The target is a UspA domain-containing protein from Thermococci.

Target sequence: MMIMEVLNRIISRKFRDIAGDRYEQIAKRYREFLLLPEELVLPEVKSILFPVDRFSLDIPEELFETLRAYAGASLKLIYISEKRTLHIIEQTLGKEEAEKLKAEKMRFASETLRNLAPRLENLGLSVETDYFIGSKSDDVIELMSTGKFDLLVISRCFGSEPSRTSPISPVVFKIVQHIDEPVIVY

Starting binder sequence: SLIIINLLDKDHFEGFTQFVFRVTVNGITRYLIVISDPNGKVLSRREEDSVDDLEAVREDFKAFVRRVLQ

The two are predicted to dock like this:
């Protein structure tokens, strides 16, 4: 067990407990300040990185409502596929099957980006799209390290299907350990 | 609900690593302090309502590691 498992368990348990009694106490103390729009706005954000994969596509309406607060910002929507999967298929089933799989993943990525980008643009964001074959954790960390992005938006399921006991995937947990920018997890 | 996570500090001492995360859910913010050994195994975790003095947190980390290595 690793930092990932302990953090996931702590987050799930503590925020369930805190949202009950302590939320009421904190809300009472900050009631007059919590109604101010500036206190409800997340940190100043001008540029957003939004990586997705096939596990990321169950997007709650709450995320779209939150992102509307950043109208005017740029957003880079990227679809990332794991290159290791393509290597394994090539080694086991041959080059022709690997190219067939690569083409299939590219078509799905293109359809995904085509469907999602307009929904994000409708929020007032300036959206760019791109597709990568690479390493989901390492490529996200590398992109954030460029200093071009103020915020990461990412599914708790990015990189793998979630378990019932793990609020974020191992890939997401690796990412948050290596970047300084705030992360919204949906 | 949405979770907002921010790594505030990452400190290394004698092969061990300490992370300080700020975690916000539904407007409620807590600070999660995690220490891992050189293999990535978590040895310690705690949460705080605030982290006002990161140097004190870093010194507590060093003291913890020295105690483990004793």
């Amino acid at each position: 067990m690793m930092i990932m498992e302990v953090l996931n368990r702590i987050i799930s348990r503590k925020f369930r407990d805190i949202a009950g009694d302590r939320y009421e106490q904190i809300a009472k103390r900050y009631r007059e300040f919590l109604l101010l729009p500036e206190e409800l706005v997340l940190p100043e954000v001008k540029s957003i990185l939004f990586p997705v994969d096939r596990f990321s596509l169950d997007i709650p309406e709450e995320l779209f409502e939150t992102l509307r607060a950043y109208a005017g910002a740029s957003l880079k929507l990227i679809y990332i596929s794991e290159k290791r999967t393509l290597h394994i298929i090539e080694q086991t089933l041959g080059k022709e099957e690997a190219e067939k799989l690569k083409a299939e993943k590219m078509r799905f990525a293109s359809e995904t980006l085509r469907n999602l980008a307009p929904r994000l643009e409708n929020l007032g964001l300036s959206v760019e799209t791109d597709y990568f074959i690479g390493s989901k954790s390492d490529d996200v960390i590398e992109l954030m390290s460029t200093g071009k992005f103020d915020l990461l938006v990412i599914s708790r399921c990015f990189g793998s299907e979630p378990s019932r006991t793990s609020p974020i995937s191992p890939v997401v947990f690796k990412i948050v350990q290596h970047i300084d920018e705030p992360v919204i997890v949906y | 609900s949405l979770i907002i996570i921010n790594l505030l500090d990452k400190d290394h001492f004698e092969g061990f690593t300490q992370f300080v995360f700020r975690v916000t859910v539904n407007g409620i913010t807590r600070y999660l302090i995690v220490i891992s050994d050189p293999n990535g195994k978590v040895l310690s975790r705690r949460e705080e309502d605030s982290v006002d003095d990161l140097e004190a947190v870093r010194e507590d980390f060093k003291a913890f590691v020295r105690r483990v290595l004793q």

Every structure here, and every gain, loss or tie in binding, is computed rather than measured.

## Candidate 1

Q: Binder Leu7 rests against target Gln177, and binder Lys10 hydrogen-bonds to that glutamine's backbone. With the starting design as the reference, is L7W+K10N better, worse or equivalent?

A: Far worse, as predicted. No reliable binding pose emerges. Tryptophan may be too bulky, or asparagine too short to replace lysine.

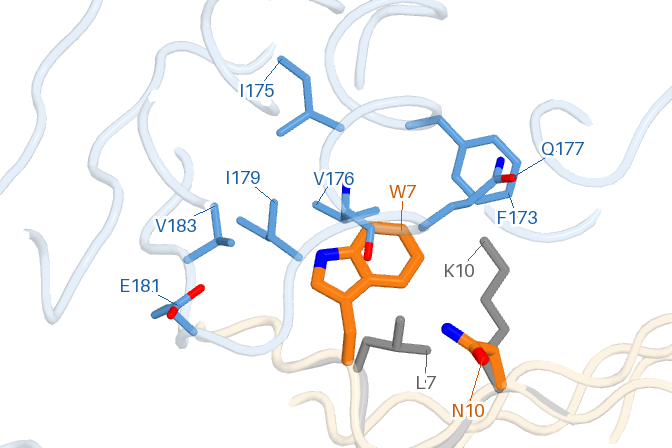
L7W+K10N near target Val176, Gln177 and Ile179, with old side chains gray, new ones orange and target residues blue. Dashes in these pictures mark polar contacts in a single prediction; the discussion ignores those that don't recur across predictions.

## Candidate 2

Q: Binder Ile3 pairs backbones with target Val185, while binder Phe19 touches target Gln177. Will I3T+F19L strengthen binding?

A: No, predicted binding is about as strong, and the reference stays. Both contacts survive a shift in pose, probably because backbone pairing needs no particular side chain and leucine can still cover the glutamine.

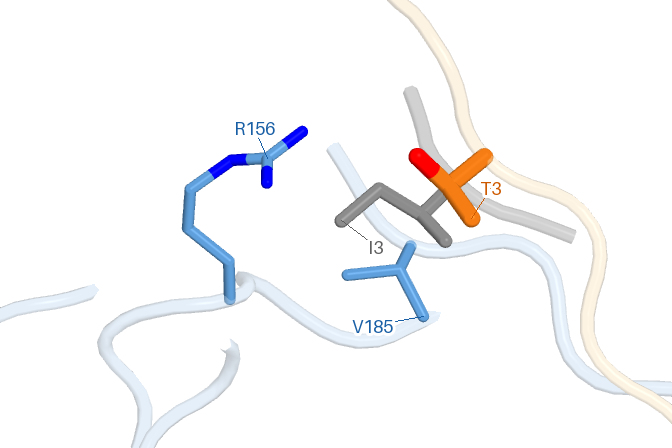
I3T beside target Arg156 and Val185.

## Candidate 3

Q: Binder Lys10 and Phe19 meet target Gln177 from the first and second strands. Is K10E+F19N positive, negative or null for affinity?

A: Strongly negative, by prediction, with no dependable pose. Glutamate cannot donate lysine's hydrogen bond, a plausible cause, although the mutations are not separated here.

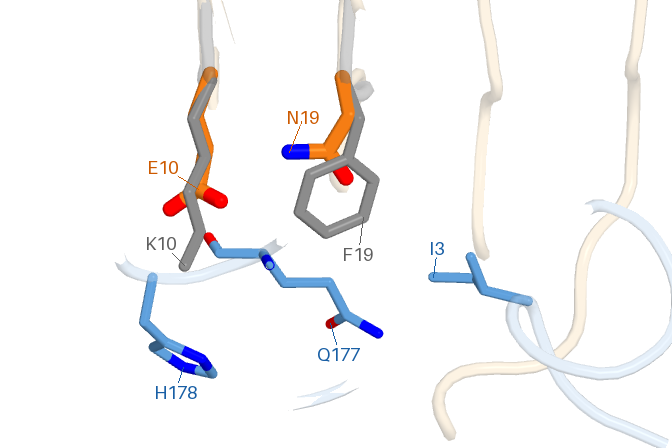
K10E+F19N with target Ile3, Gln177 and His178.

## Candidate 4

Q: Binder Val25, in the second strand, and Asn26, in the following loop, make no lasting target contact. Evaluate V25A+N26G: better binder, worse binder or equivalent?

A: A better predicted binder, and the new reference. Neither new residue contacts the target, but the pose moves and binder Ile3 reaches target Met4. Glycine may ease the turn; the contacts offer no direct explanation.

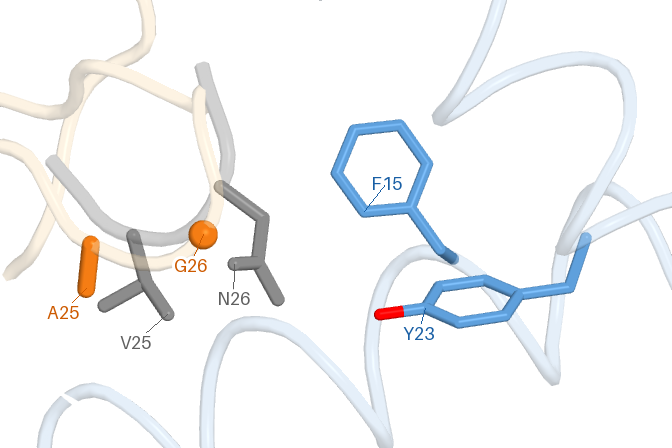
V25A+N26G with target Phe15 and Tyr23.

## Candidate 5

Q: Binder Leu2 nestles among target Glu62, Leu63, Thr66 and Tyr186, and binder Lys10 bonds to the backbone of target Gln177. Will L2Q+K10I let the binder engage more strongly?

A: No, it is expected to engage far less strongly, and no trustworthy pose appears. Glutamine may pack poorly in leucine's place, while isoleucine's side chain cannot hydrogen-bond.

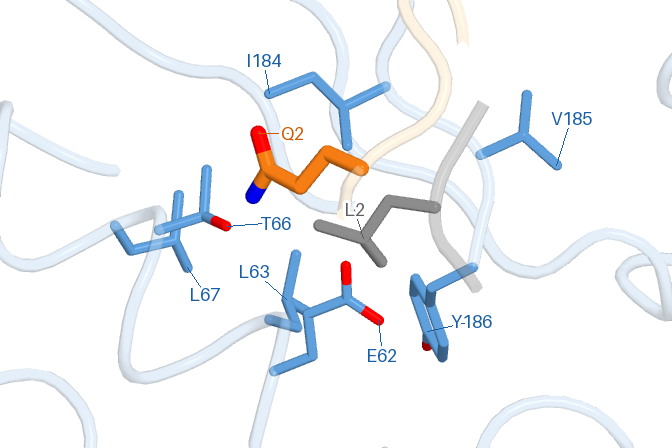
L2Q among target Glu62, Leu63, Thr66 and Tyr186.

## Candidate 6

Q: Binder Asn6 touches target Pro182 and bonds to the backbone of target Asp180; binder Phe19 lies against target Gln177. How would you rate N6V+F19N: positive, negative or null?

A: Positive for predicted affinity, so it becomes the reference. Val6 only grazes Pro182, but Asn19 hydrogen-bonds to both the backbone and side chain of Gln177. In the adjusted pose, binder Leu7 and Val34 reach target Asp180 and Gln177 respectively, while binder Ile3 and Ile5 lose their packing against target Met4 and Val185. Matching one amide with another may outweigh the losses, though neither mutation can take sole credit.

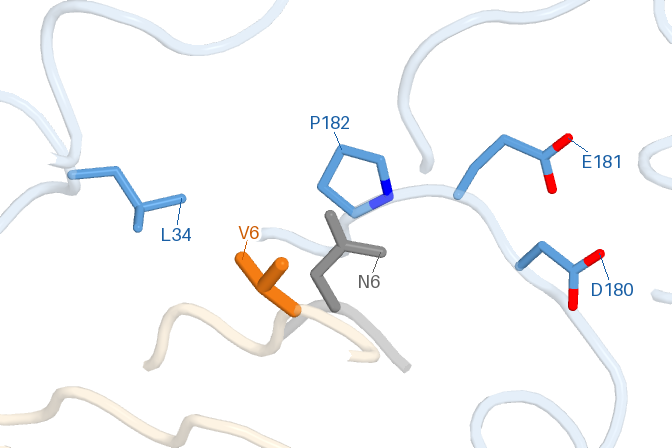
N6V near target Asp180, Glu181 and Pro182.

## Candidate 7

Q: Binder Leu2 contacts target Glu62, Leu63, Thr66, Ile184 and Tyr186. Binder Arg45, in the fourth strand, leans on target Phe173. Is L2M+R45Y better, worse or equivalent?

A: Far worse in the prediction. Met2 keeps all those partners except Ile184, and Tyr45 still meets Phe173. Methionine may fit less snugly than leucine, but such modest contact changes hardly explain the drop.

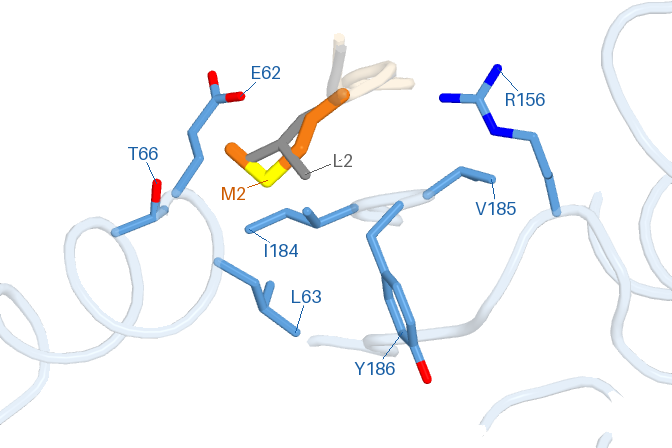
L2M among target Leu63, Thr66, Ile184 and Tyr186.

## Candidate 8

Q: Binder Phe21, in the second strand, covers target Val176 and Gln177, whereas the binder's loop residue Gly27 has no regular partner. Will F21L+G27Y tighten binding?

A: No, modelled binding is far weaker, without a convincing pose. Leucine may cover the target helix less well than an aromatic ring, or the loop may need glycine's flexibility.

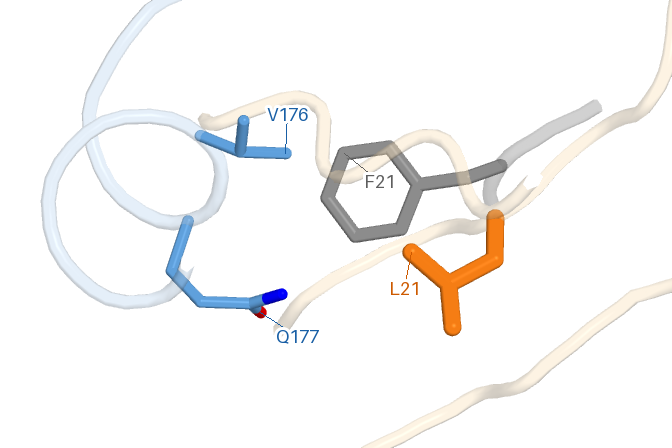
F21L beside target Val176 and Gln177.

## Candidate 9

Q: In the binder's loops, Gly27 makes no stable contact and Val42 just brushes target Phe173. Rate G27R+V42W for affinity: positive, negative or null?

A: Strongly negative, as computed. Arg27 skims target Tyr30, while Trp42 presses against target Phe173 and Gln177 and hydrogen-bonds to the latter. Binder Asn19 loses its bond to that glutamine's side chain. The added contacts leave the drop unexplained, though loop strain is possible.

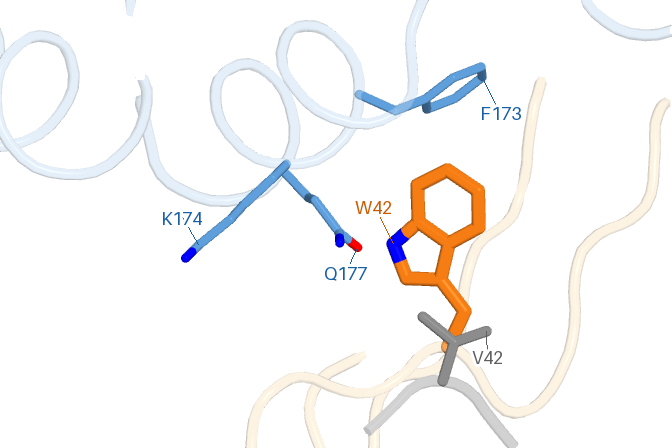
V42W near target Phe173, Lys174 and Gln177.

## Candidate 10

Q: Binder Leu2 spans the target's Leu63 helix and Ile184 strand, and binder Leu7 touches target Asp180. Does L2I+L7D make a better, worse or equivalent binder?

A: A worse one, by prediction. Ile2 misses target Thr66 and Ile184, and Asp7 puts a negative charge beside Asp180. At target Gln177, binder Ser36 gains a hydrogen bond, while binder Asn19 loses one and Val34 loses contact. Poorer packing and charge repulsion could both contribute.

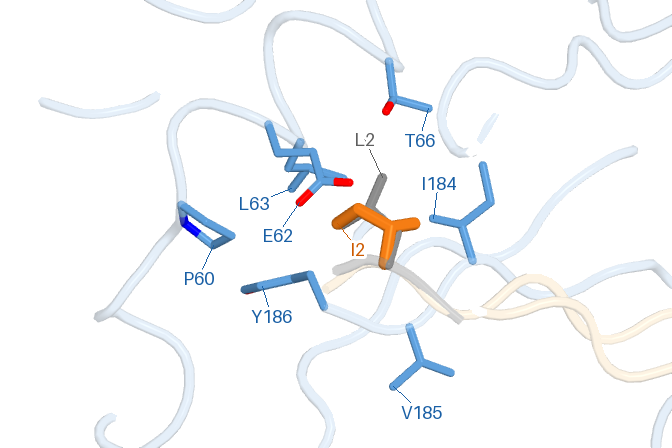
L2I among target Leu63, Thr66, Ile184 and Tyr186.

## Candidate 11

Q: Binder Arg45 lies against target Phe173. Will R45M let the binder hold on more strongly?

A: No, about as strongly in the prediction, so the reference keeps arginine. Met45 meets the same ring, and binder Val42 settles against it too. This suggests that the contact relies on a long side chain more than on charge.

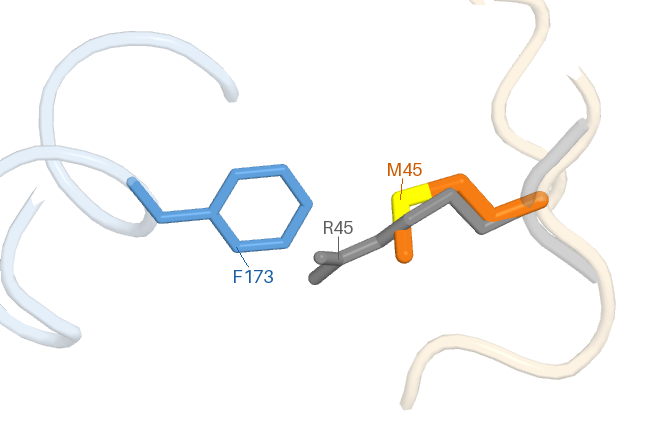
R45M beside target Phe173.

## Candidate 12

Q: Binder Leu2 sits in the patch around target Leu63 and Ile184, and binder Leu7 meets target Asp180. Is L2A+L7G positive, negative or null?

A: Strongly negative for expected affinity, with no reliable placement on the target. Trimming both leucines probably removes useful packing, and glycine may also loosen the first strand.

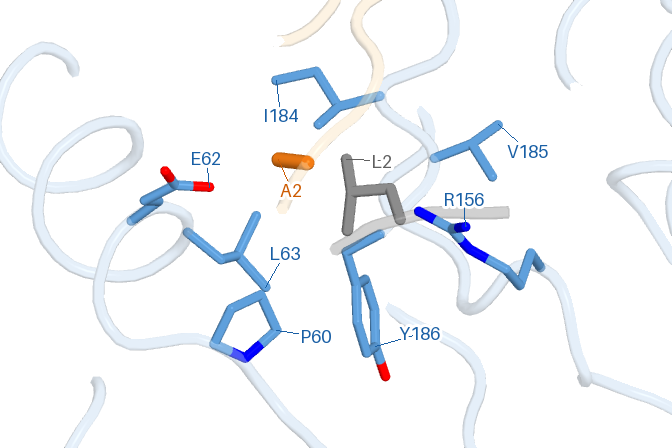
L2A near target Glu62, Leu63, Ile184 and Tyr186.

## Candidate 13

Q: In the reference, binder Lys10 only lightly touches target Gln177 and Asp180. Evaluate K10R: better, worse or equivalent?

A: Better, as modelled, and it becomes the reference. Arg10 forms a salt bridge with target Asp180 and hydrogen-bonds to the backbones of target Gln177 and Ile179. Binder Ile5 and Leu7 slip off target Val176 and Asp180, and binder Asn19 loses its bond to the Gln177 side chain. Arginine's broad, charged tip can serve several partners at once, which probably more than compensates.

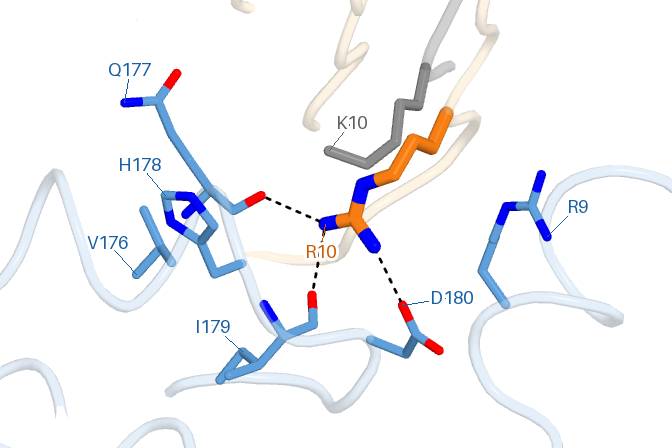
K10R with target Gln177, Ile179 and Asp180.

## Candidate 14

Q: Binder Arg22, in the second strand, and Val51, in a loop, have no consistent target partners. Will R22M+V51I strengthen binding?

A: No, computed binding is about the same, and the reference stands. Binder Ile4 picks up target Leu40, but both mutated positions remain out of contact, which likely explains their tolerance.

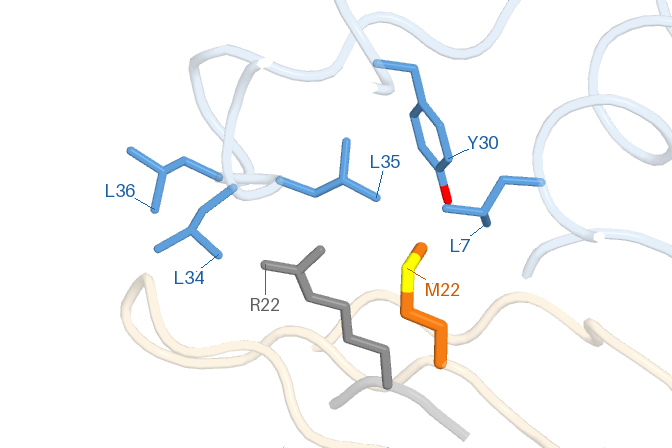
R22M with target Tyr30, Leu34 and Leu35.

## Candidate 15

Q: Binder Val34, in the third strand, now rests on target Phe173. Would you rate V34E positive, negative or null?

A: Negative for predicted affinity. Glu34 keeps that contact and hydrogen-bonds to target Gln177. Binder Ile5 and Leu7 regain packing, but binder Ile3 leaves target Pro167 and binder Phe21 leaves Gln177. Shielding a charge from water beside an aromatic ring may cost more than the new bond returns.

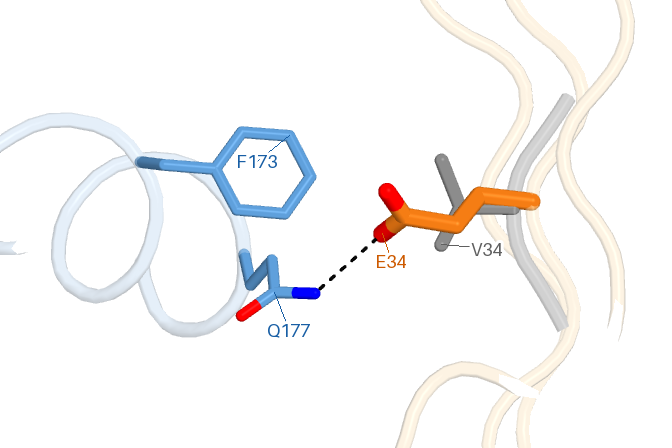
V34E beside target Phe173 and Gln177.

## Candidate 16

Q: Binder Arg10 bonds to target Gln177, Ile179 and Asp180, while binder Arg22 has no lasting contact. Is R10V+R22K better, worse or equivalent?

A: Predicted to be far worse. Neither new residue holds a target contact, and binder Asn19 loses its bond to the Gln177 backbone. Losing Arg10's polar network is the likelier cause, though R22K is not tested alone.

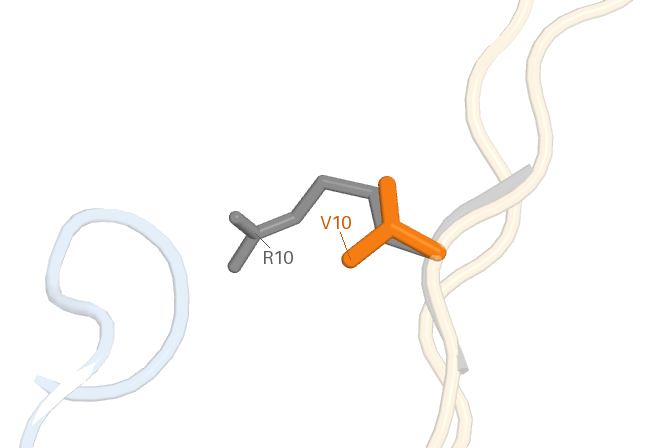
R10V, with no target residue near enough to draw.

## What the predictions favor

The best design is candidate 13, carrying N6V+K10R+F19N+V25A+N26G, and it is predicted to bind far better than the start.

Final binder sequence: SLIIIVLLDRDHFEGFTQNVFRVTAGGITRYLIVISDPNGKVLSRREEDSVDDLEAVREDFKAFVRRVLQ

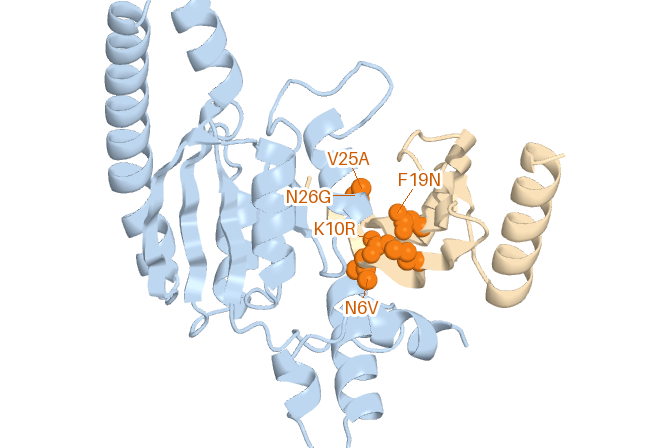
The final complex, with the target pale blue, the binder pale orange and side chains that differ from the start as orange spheres.

The predictions favor a binder whose first strand pairs its backbone, at positions 3 and 5, with target Val185 and Val183. Just before that strand, they favor Leu2 against target Glu62, Leu63, Thr66, Ile184 and Tyr186. Every candidate replacing this leucine fares worse, although each carries a second mutation.

Around target Gln177 to Asp180, they favor hydrogen-bond donors: most clearly arginine at binder position 10, and possibly asparagine at 19. Target Val176 and Phe173 suit nonpolar packing, supplied by binder Phe21, Val34 and a long side chain such as arginine or methionine at 45. Away from the interface, the small binder pair Ala25 and Gly26 is preferred.

They discourage short or acidic residues at binder position 10, negative charge at 7 or 34, and, more tentatively, bulky replacements for Gly27. An added hydrogen bond alone does not ensure better predicted binding.